Editing a nanobody against a YlbF family regulator

The target is a YlbF family regulator from Pseudomonas.

Target sequence: MNIIALKQSAIDLREKLDFYKDKEPAAIALYQQLEHLISAAERGVFKEKMQARDIPGYRTFVESNLEQYSDLSKAYNNFFIELNDGRKSQAFEMLQEMLRKSRL

Starting nanobody, numbered sequentially along the chain: QVQLVESGGGLVQPGGSLRLSCAASGFTISDSNMTWVRQAPGKGPEWIAVILPGGQTARTDSTKGRFTISRDNAKNTLYLQMTSLKPEDTALYYCAKEDDDIKKFAYRGPGTQVTVSS

The predicted pose of the binder on its target:
């Protein structure tokens, strides 16, 4: 787990949630679900990864209109990746390689 | 128990379109890293596209932007929209799920055959 990257991803996600909470009721719900994790990440107190099924918020995205906001989606996904130790994942490696080759 | 079942393949003319489906059970696709893979006869597997939780996607350059990964989270189903199909796209197409512990694509379906021919 990269504690520095996790902290930065939490800061970025909080900033996006603060922006959207006044525009989208689902962003308030997402913020409430994630607040304790965001706070813990900002304080650097995580010692080990969380399992994907234990990380909240994905249902709020899929059952609401939040997926349309690409900046919020990206911030959430980055936080999810750092919490889940997802940089080690085959999927993350593939994503980065594919994006590099298709960069515009 | 993780299960993946692909459908929507078949015989199609060059230039045609298909939408492949991957019905998932035993897990939630929206919290999983998912991919489409193809394997032509006598060749190794080729990664087509990937989708992460939160909806971020990427796709291989080799298909020249003709294939798009998507999902319907309410139906727990992954899709591959294929357009402008060519004979070299003929392959077995399957979806795969990453195992959260080993961080590798460890679960796959039996696949659906796509044949592009006149």
């Amino acid at each position: 787990m990269n504690i520095i990257a996790l902290k930065q991803s939490a800061i970025d996600l909080r900033e996006k949630l603060d922006f959207y909470k006044d525009k989208e009721p689902a962003a308030i719900a997402l913020y409430q679900q994630l607040e304790h994790l965001i706070s813990a990440a900002e304080r650097g107190v995580f010692k080990e990864k969380m399992q994907a099924r234990d990380i909240p918020g994905y249902r709020t995205f899929v059952e609401s209109n939040l997926e349309q906001y690409s900046d919020l989606s990206k911030a959430y996904n980055n936080f999810f990746i750092e919490l889940n130790d997802g940089r080690k994942s085959q999927a993350f490696e593939m994503l980065q390689e594919m994006l590099r080759k298709s960069r515009l | 128990q993780v299960q993946l079942v692909e459908s929507g393949g078949g015989l199609v003319q060059p230039g045609g379109s298909l939408r492949l489906s991957c019905a998932a059970s035993g897990f939630t696709i929206s919290d999983s890293n998912m991919t489409w893979v193809r394997q032509a006869p006598g060749k190794g597997p080729e990664w087509i596209a990937v989708i992460l939780p939160g909806g971020q996607t990427a796709r291989t350059d080799s298909t020249k932007g003709r294939f798009t990964i998507s999902r319907d989270n309410a139906k727990n189903t992954l899709y591959l929209q294929m357009t402008s199909l060519k004979p070299e796209d003929t392959a077995l197409y399957y979806c795969a799920k990453e195992d959260d512990d080993i961080k590798k694509f460890a679960y796959r379906g039996p696949g659906t055959q796509v044949t592009v021919s006149s």

All structures and binding effects here are computed predictions, and none has been tested by experiment.

1. Q: In the starting binder, Asp31 in CDR1 rests against target Tyr58, and Pro53 in CDR2 against target Phe80. How is binding affected by D31S+P53V? A: Positively, by prediction. Ser31 only grazes target Ala52, Val53 keeps the Phe80 contact, and binder Leu52 gains packing against target Ala91 and Phe92. Removing proline may let CDR2 settle better, though either edit could be responsible. This mutant becomes the parent sequence, the base for further edits.

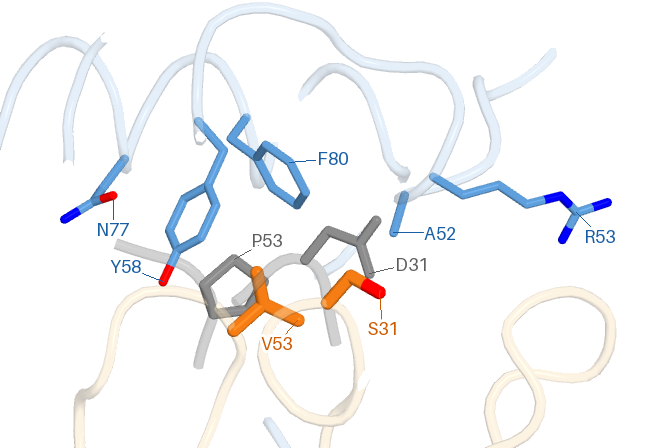
D31S+P53V near target Ala52, Tyr58 and Phe80, with old side chains gray, new ones orange and target residues blue. Dashes in these pictures mark polar contacts in a single prediction; the text goes by what most predictions agree on, which may be fewer bonds.

2. Q: Binder Val50 in CDR2 touches target Ala91 and Leu95, while Glu98 in CDR3 hydrogen-bonds to target Ser89 and the backbone of Gln90 and Ala91. Which direction does binding move with V50W+E98V? A: Sharply downward in the model, which finds no reliable pose. Valine's side chain cannot hydrogen-bond, and tryptophan may crowd the target helix. Neither edit is kept.

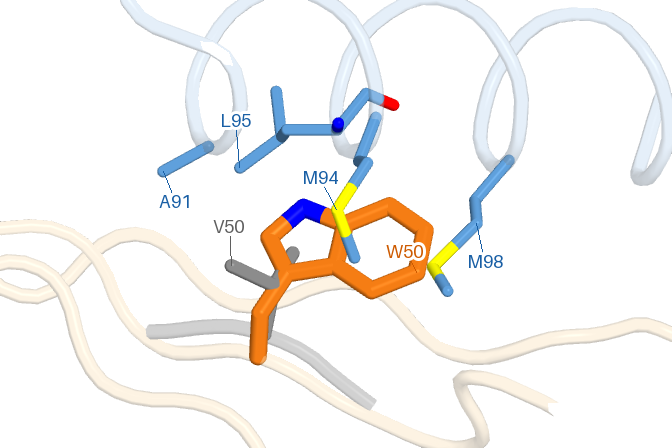
V50W laid onto the parent's pose, beside target Ala91, Met94, Leu95 and Met98.

3. Q: Binder Val53 touches target Phe80, and Lys103 in CDR3 hydrogen-bonds to target Asn84 while lying near the like-charged Lys49. In the model, does V53M+K103N tighten or loosen the complex? A: It loosens it, so the parent sequence stays. Met53 adds contacts with target Ala52 and Tyr58, while Asn103 bonds to Lys49 but loses Asn84. Asparagine may be too short, although methionine could share the blame.

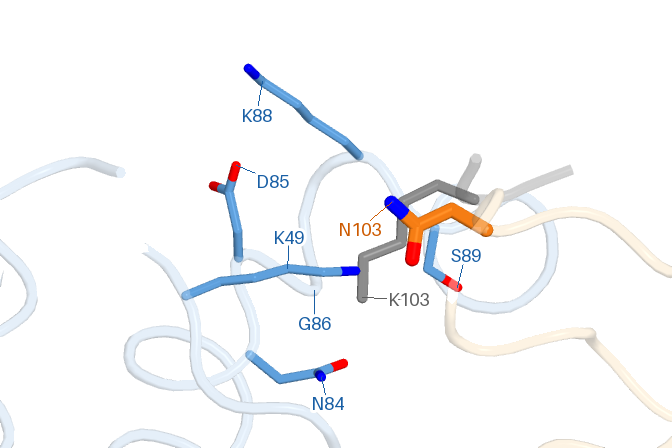
K103N among target Lys49, Asn84, Asp85 and Ser89.

4. Q: Binder Ser30 in CDR1 lies against target Tyr58, and binder Lys103 contacts target Lys49, Asn84 and Ser89. True or false: S30K+K103I would boost affinity. A: False; predicted affinity falls steeply, and the mutant is dropped. No dependable complex emerges. Branched, nonpolar isoleucine plausibly suits this polar site poorly, but its effect cannot be separated from that of Lys30.

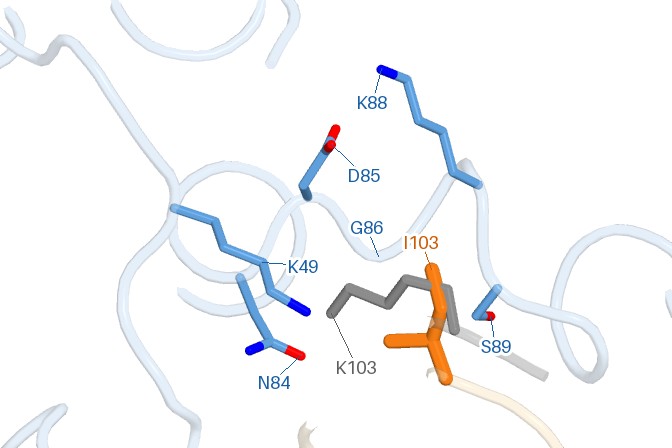
K103I with target Lys49, Asn84 and Ser89.

5. Q: Binder Thr57 in CDR2 skims target Leu95 and Leu99, and binder Lys103 sits between target Lys49 and Asn84. Could T57N+K103Q give a tighter hold? A: Yes, a tighter hold is predicted, and both edits join the parent sequence. Asn57 remains peripheral. Gln103 hydrogen-bonds to the target backbone at Asn84 and Asp85. Glutamine probably relieves repulsion from Lys49 while retaining a long polar reach, though it is not tested alone.

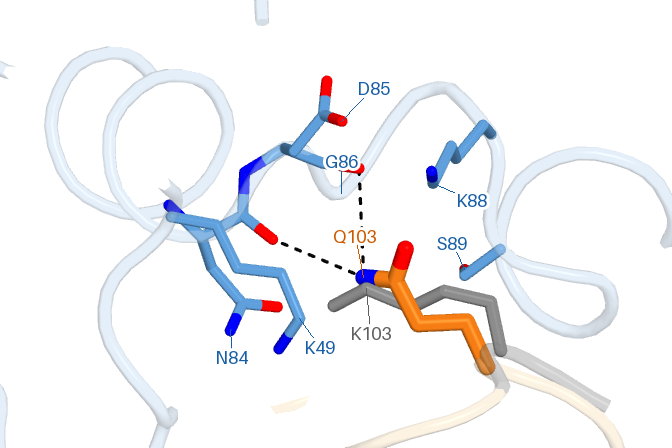
K103Q beside target Lys49, Asn84, Asp85 and Ser89.

6. Q: Binder Asn33 in CDR1 touches target Ala91, and binder Glu98 bonds to the target backbone at Gln90 and Ala91. Should we worry about what N33T+E98A does to binding? A: Yes, binding is predicted to worsen greatly, and the parent sequence stands. The binder cannot be placed with confidence. Alanine cannot replace glutamate's hydrogen bonds, a likely cost, though Thr33 may also contribute.

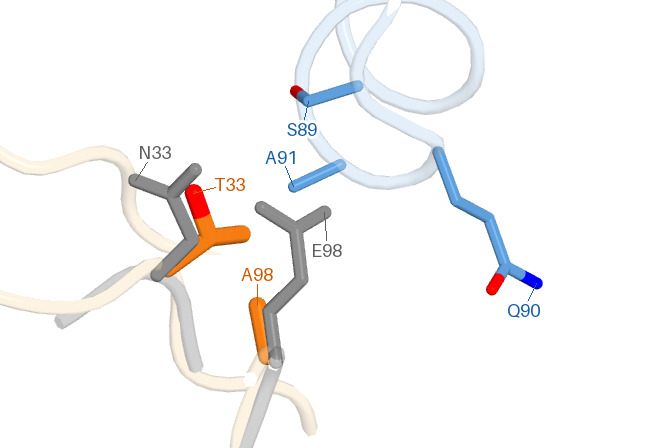
N33T+E98A superimposed on the parent's pose, near target Ser89, Gln90 and Ala91.

7. Q: In CDR3, Asp100 forms a salt bridge with target Lys49 and hydrogen-bonds to target Asn84 and the Ala52 backbone. Binder Phe105 covers target Gln90, Ala91 and Met94. How is binding affected by D100Q+F105W? A: Very negatively, by prediction, so both edits are discarded. Trp105 keeps the same partners, but Gln100 trades aspartate's polar network for a bond to the target's Arg53 backbone. That loss probably matters, and tryptophan's bulk may too.

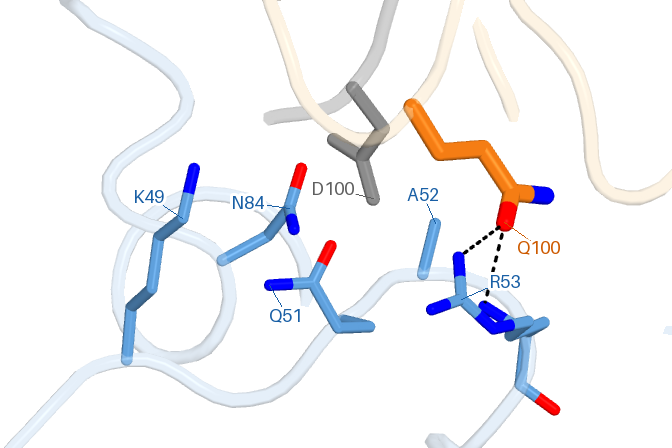
D100Q among target Lys49, Ala52, Arg53 and Asn84.

8. Q: Binder Glu98 reaches the backbone of target Gln90 and Ala91, at the start of a helical stretch. Which direction does binding move with E98T alone? A: Far downward in the model, with no credible pose, so glutamate stays. This edit isolates position 98. Backbone NH groups at the start of a helix make good partners for a carboxylate, and threonine probably lacks both the reach and the charge.

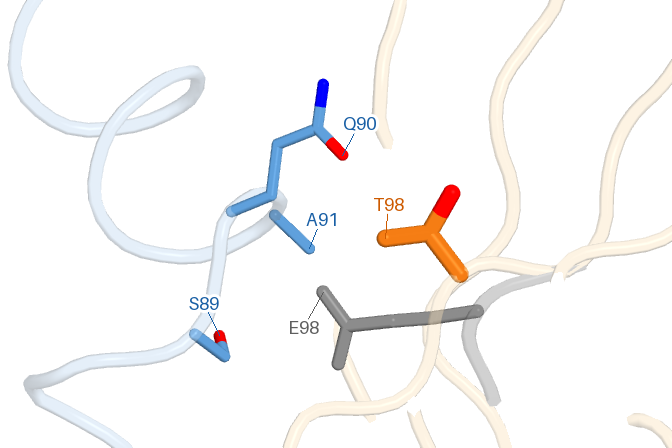
E98T laid onto the parent's pose, facing target Ser89, Gln90 and Ala91.

9. Q: Binder Val53 meets target Phe80, and binder Gln103 bonds to the backbone of target Asn84 and Asp85. Does V53L+Q103D tighten or loosen the modelled complex? A: It loosens it greatly, and the mutant is set aside. Leu53 still touches Phe80. Asp103 gains a salt bridge with target Lys49 but loses those hydrogen bonds. As with asparagine, reach may be the problem, although both mutants also enlarge residue 53.

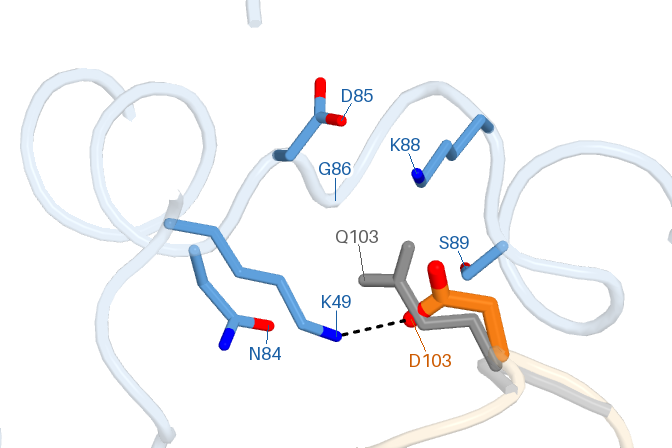
Q103D beside target Lys49, Asn84 and Asp85.

10. Q: Binder Val50 nestles against target Ala91, Met94 and Leu95, while binder Asp100 engages target Lys49, Gln51, Ala52 and Asn84. Could V50W+D100W give a tighter hold? A: No, a much looser hold is expected, and neither edit survives. Without a trustworthy pose, the reason is a guess: one tryptophan may overfill a snug hydrophobic site while the other disrupts a polar network.

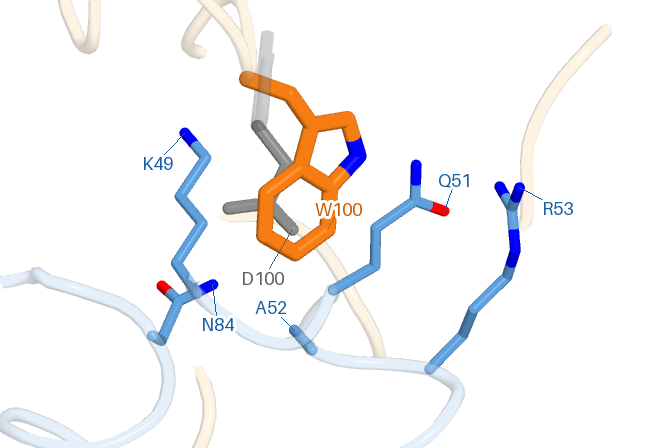
D100W with target Lys49, Gln51, Ala52 and Asn84.

11. Q: Binder Glu98 bonds to the backbone of target Gln90 and Ala91, and Asp101 in CDR3 to target Gln51. True or false: E98D+D101Q would boost affinity. A: False; computed affinity goes down, and the parent sequence is retained. Asp98 makes no lasting target contact, and Gln101 only brushes Gln51. Aspartate keeps the charge but is a carbon shorter, suggesting that length matters at 98, though the loss at 101 may also count.

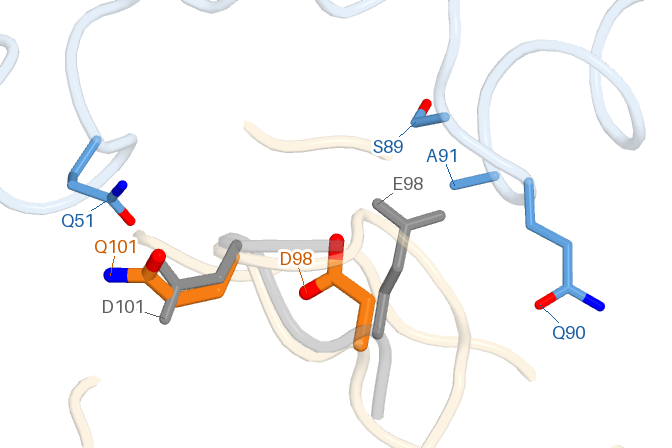
E98D+D101Q near target Gln51, Ser89, Gln90 and Ala91.

12. Q: Binder Glu98 meets that same target backbone with a negative charge. Should we worry about binding with E98Q? A: Yes, it is predicted to worsen, though less than with threonine, and the edit is rejected. Gln98 keeps the bond to target Ala91 but loses the one to Gln90. Since the length is nearly unchanged, the carboxylate itself appears to matter.

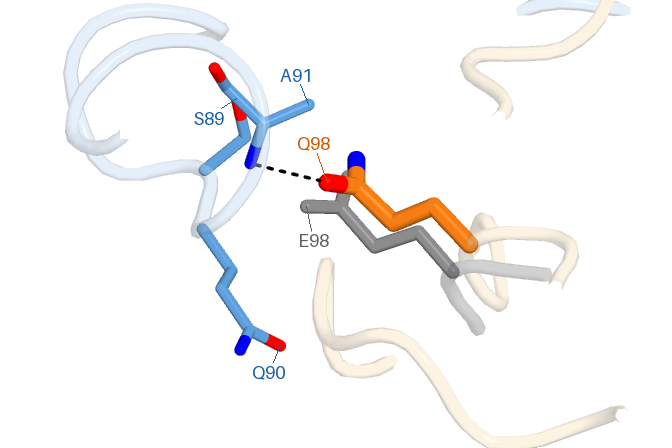
E98Q facing target Ser89, Gln90 and Ala91.

13. Q: Binder Val53 leans on target Phe80, and binder Glu98 accepts hydrogen bonds from target Gln90 and Ala91. How is binding affected by V53M+E98K? A: Very negatively in the model, which settles on no convincing pose. Lysine reverses the charge and cannot accept those bonds, a likely cause, although methionine's share is unknown. The parent sequence is unchanged.

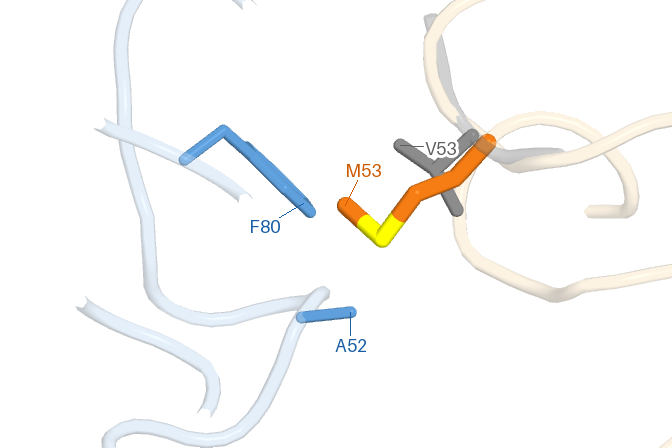
V53M overlaid on the parent's pose, near target Ala52 and Phe80.

14. Q: Binder Gly54 in CDR2 makes only glancing contact with target Tyr58 and Asn77. Which direction does binding move with G54L? A: Strongly upward, by prediction, and the edit enters the parent sequence. Leu54 packs among target Tyr58, Tyr76, Asn77 and Phe80. This single edit earns the credit, probably because leucine fills a largely aromatic hollow that glycine leaves empty.

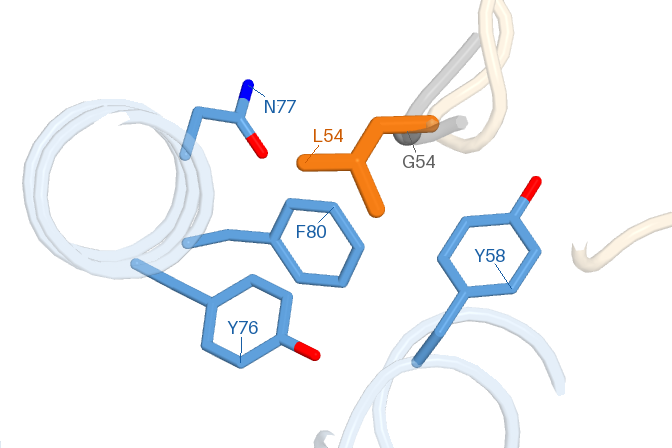
G54L among target Tyr58, Tyr76, Asn77 and Phe80.

15. Q: Binder Val53 touches target Phe80, while binder Asp100 pairs with target Lys49 and bonds to Asn84 and the Ala52 backbone. Does V53L+D100S tighten or loosen the modelled complex? A: It loosens it severely, so neither edit is kept. Leu53 retains Phe80. Ser100 bonds to target Gln51 but gives up the salt bridge and the bonds to Ala52 and Asn84. That seems a poor trade, though leucine may carry its own cost.

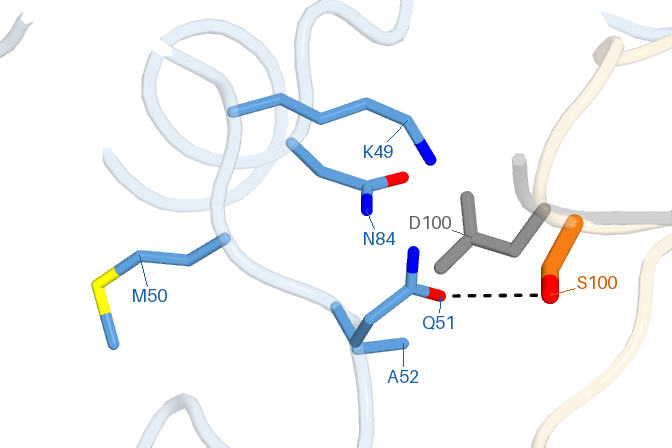
D100S beside target Lys49, Gln51, Ala52 and Asn84.

16. Q: Binder Arg59 in CDR2 hardly reaches target Met98, while binder Asp100 links target Lys49, Ala52 and Asn84. True or false: R59I+D100Q would boost affinity. A: False; predicted affinity goes down, and the parent sequence stays. Ile59 remains marginal. Gln100 keeps a backbone bond to Lys49 and touches target Gln51, but loses the salt bridge and the other hydrogen bonds. This again points to aspartate's value, without isolating it.

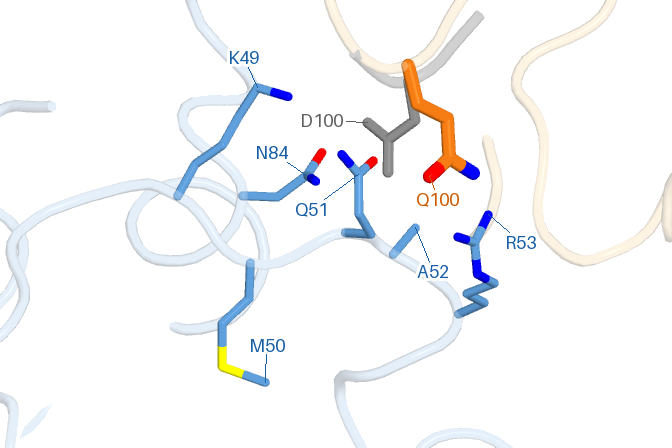
D100Q with target Lys49, Gln51, Ala52 and Asn84.

The best design overall is mutant 14, which carries D31S+P53V+G54L+T57N+K103Q and is predicted to bind far better than the starting nanobody.

Final sequence: QVQLVESGGGLVQPGGSLRLSCAASGFTISSSNMTWVRQAPGKGPEWIAVILVLGQNARTDSTKGRFTISRDNAKNTLYLQMTSLKPEDTALYYCAKEDDDIQKFAYRGPGTQVTVSS

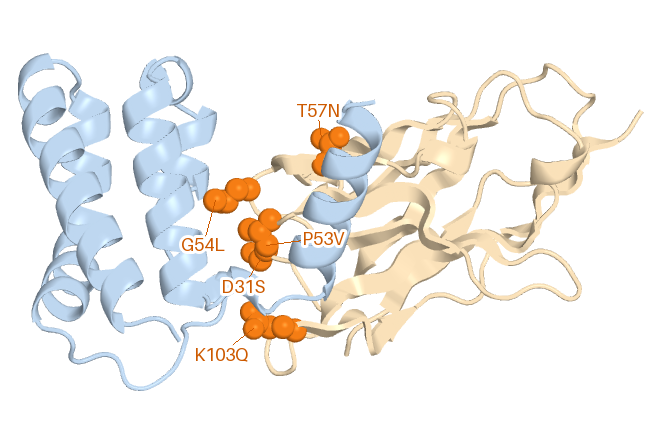
The whole final complex, with the target pale blue, the binder pale orange and side chains that differ from the start as orange spheres.

Against this target, the predictions favor a hydrophobic face beside a precisely spaced polar CDR3. The clearest gain comes from leucine at binder position 54, against target Tyr58, Tyr76 and Phe80, with binder Val53 alongside. Binder Trp47, Val50, Leu52, Ala58 and Phe105 cover the target helix from Gln90 to Leu99.

In CDR3, the predictions favor glutamate at 98, with both the length and the charge to engage the target backbone at Gln90 and Ala91. On the weaker evidence of paired edits, they also favor aspartate at 100, for target Lys49, Ala52 and Asn84, and a long, neutral glutamine at 103, for the target backbone at Asn84 and Asp85. They argue most directly against replacing binder Glu98. Also disfavored, though only ever tried alongside other edits, are removing Asp100, putting shorter or nonpolar residues at 103, using leucine or methionine at 53, and placing tryptophan at 50 or 105.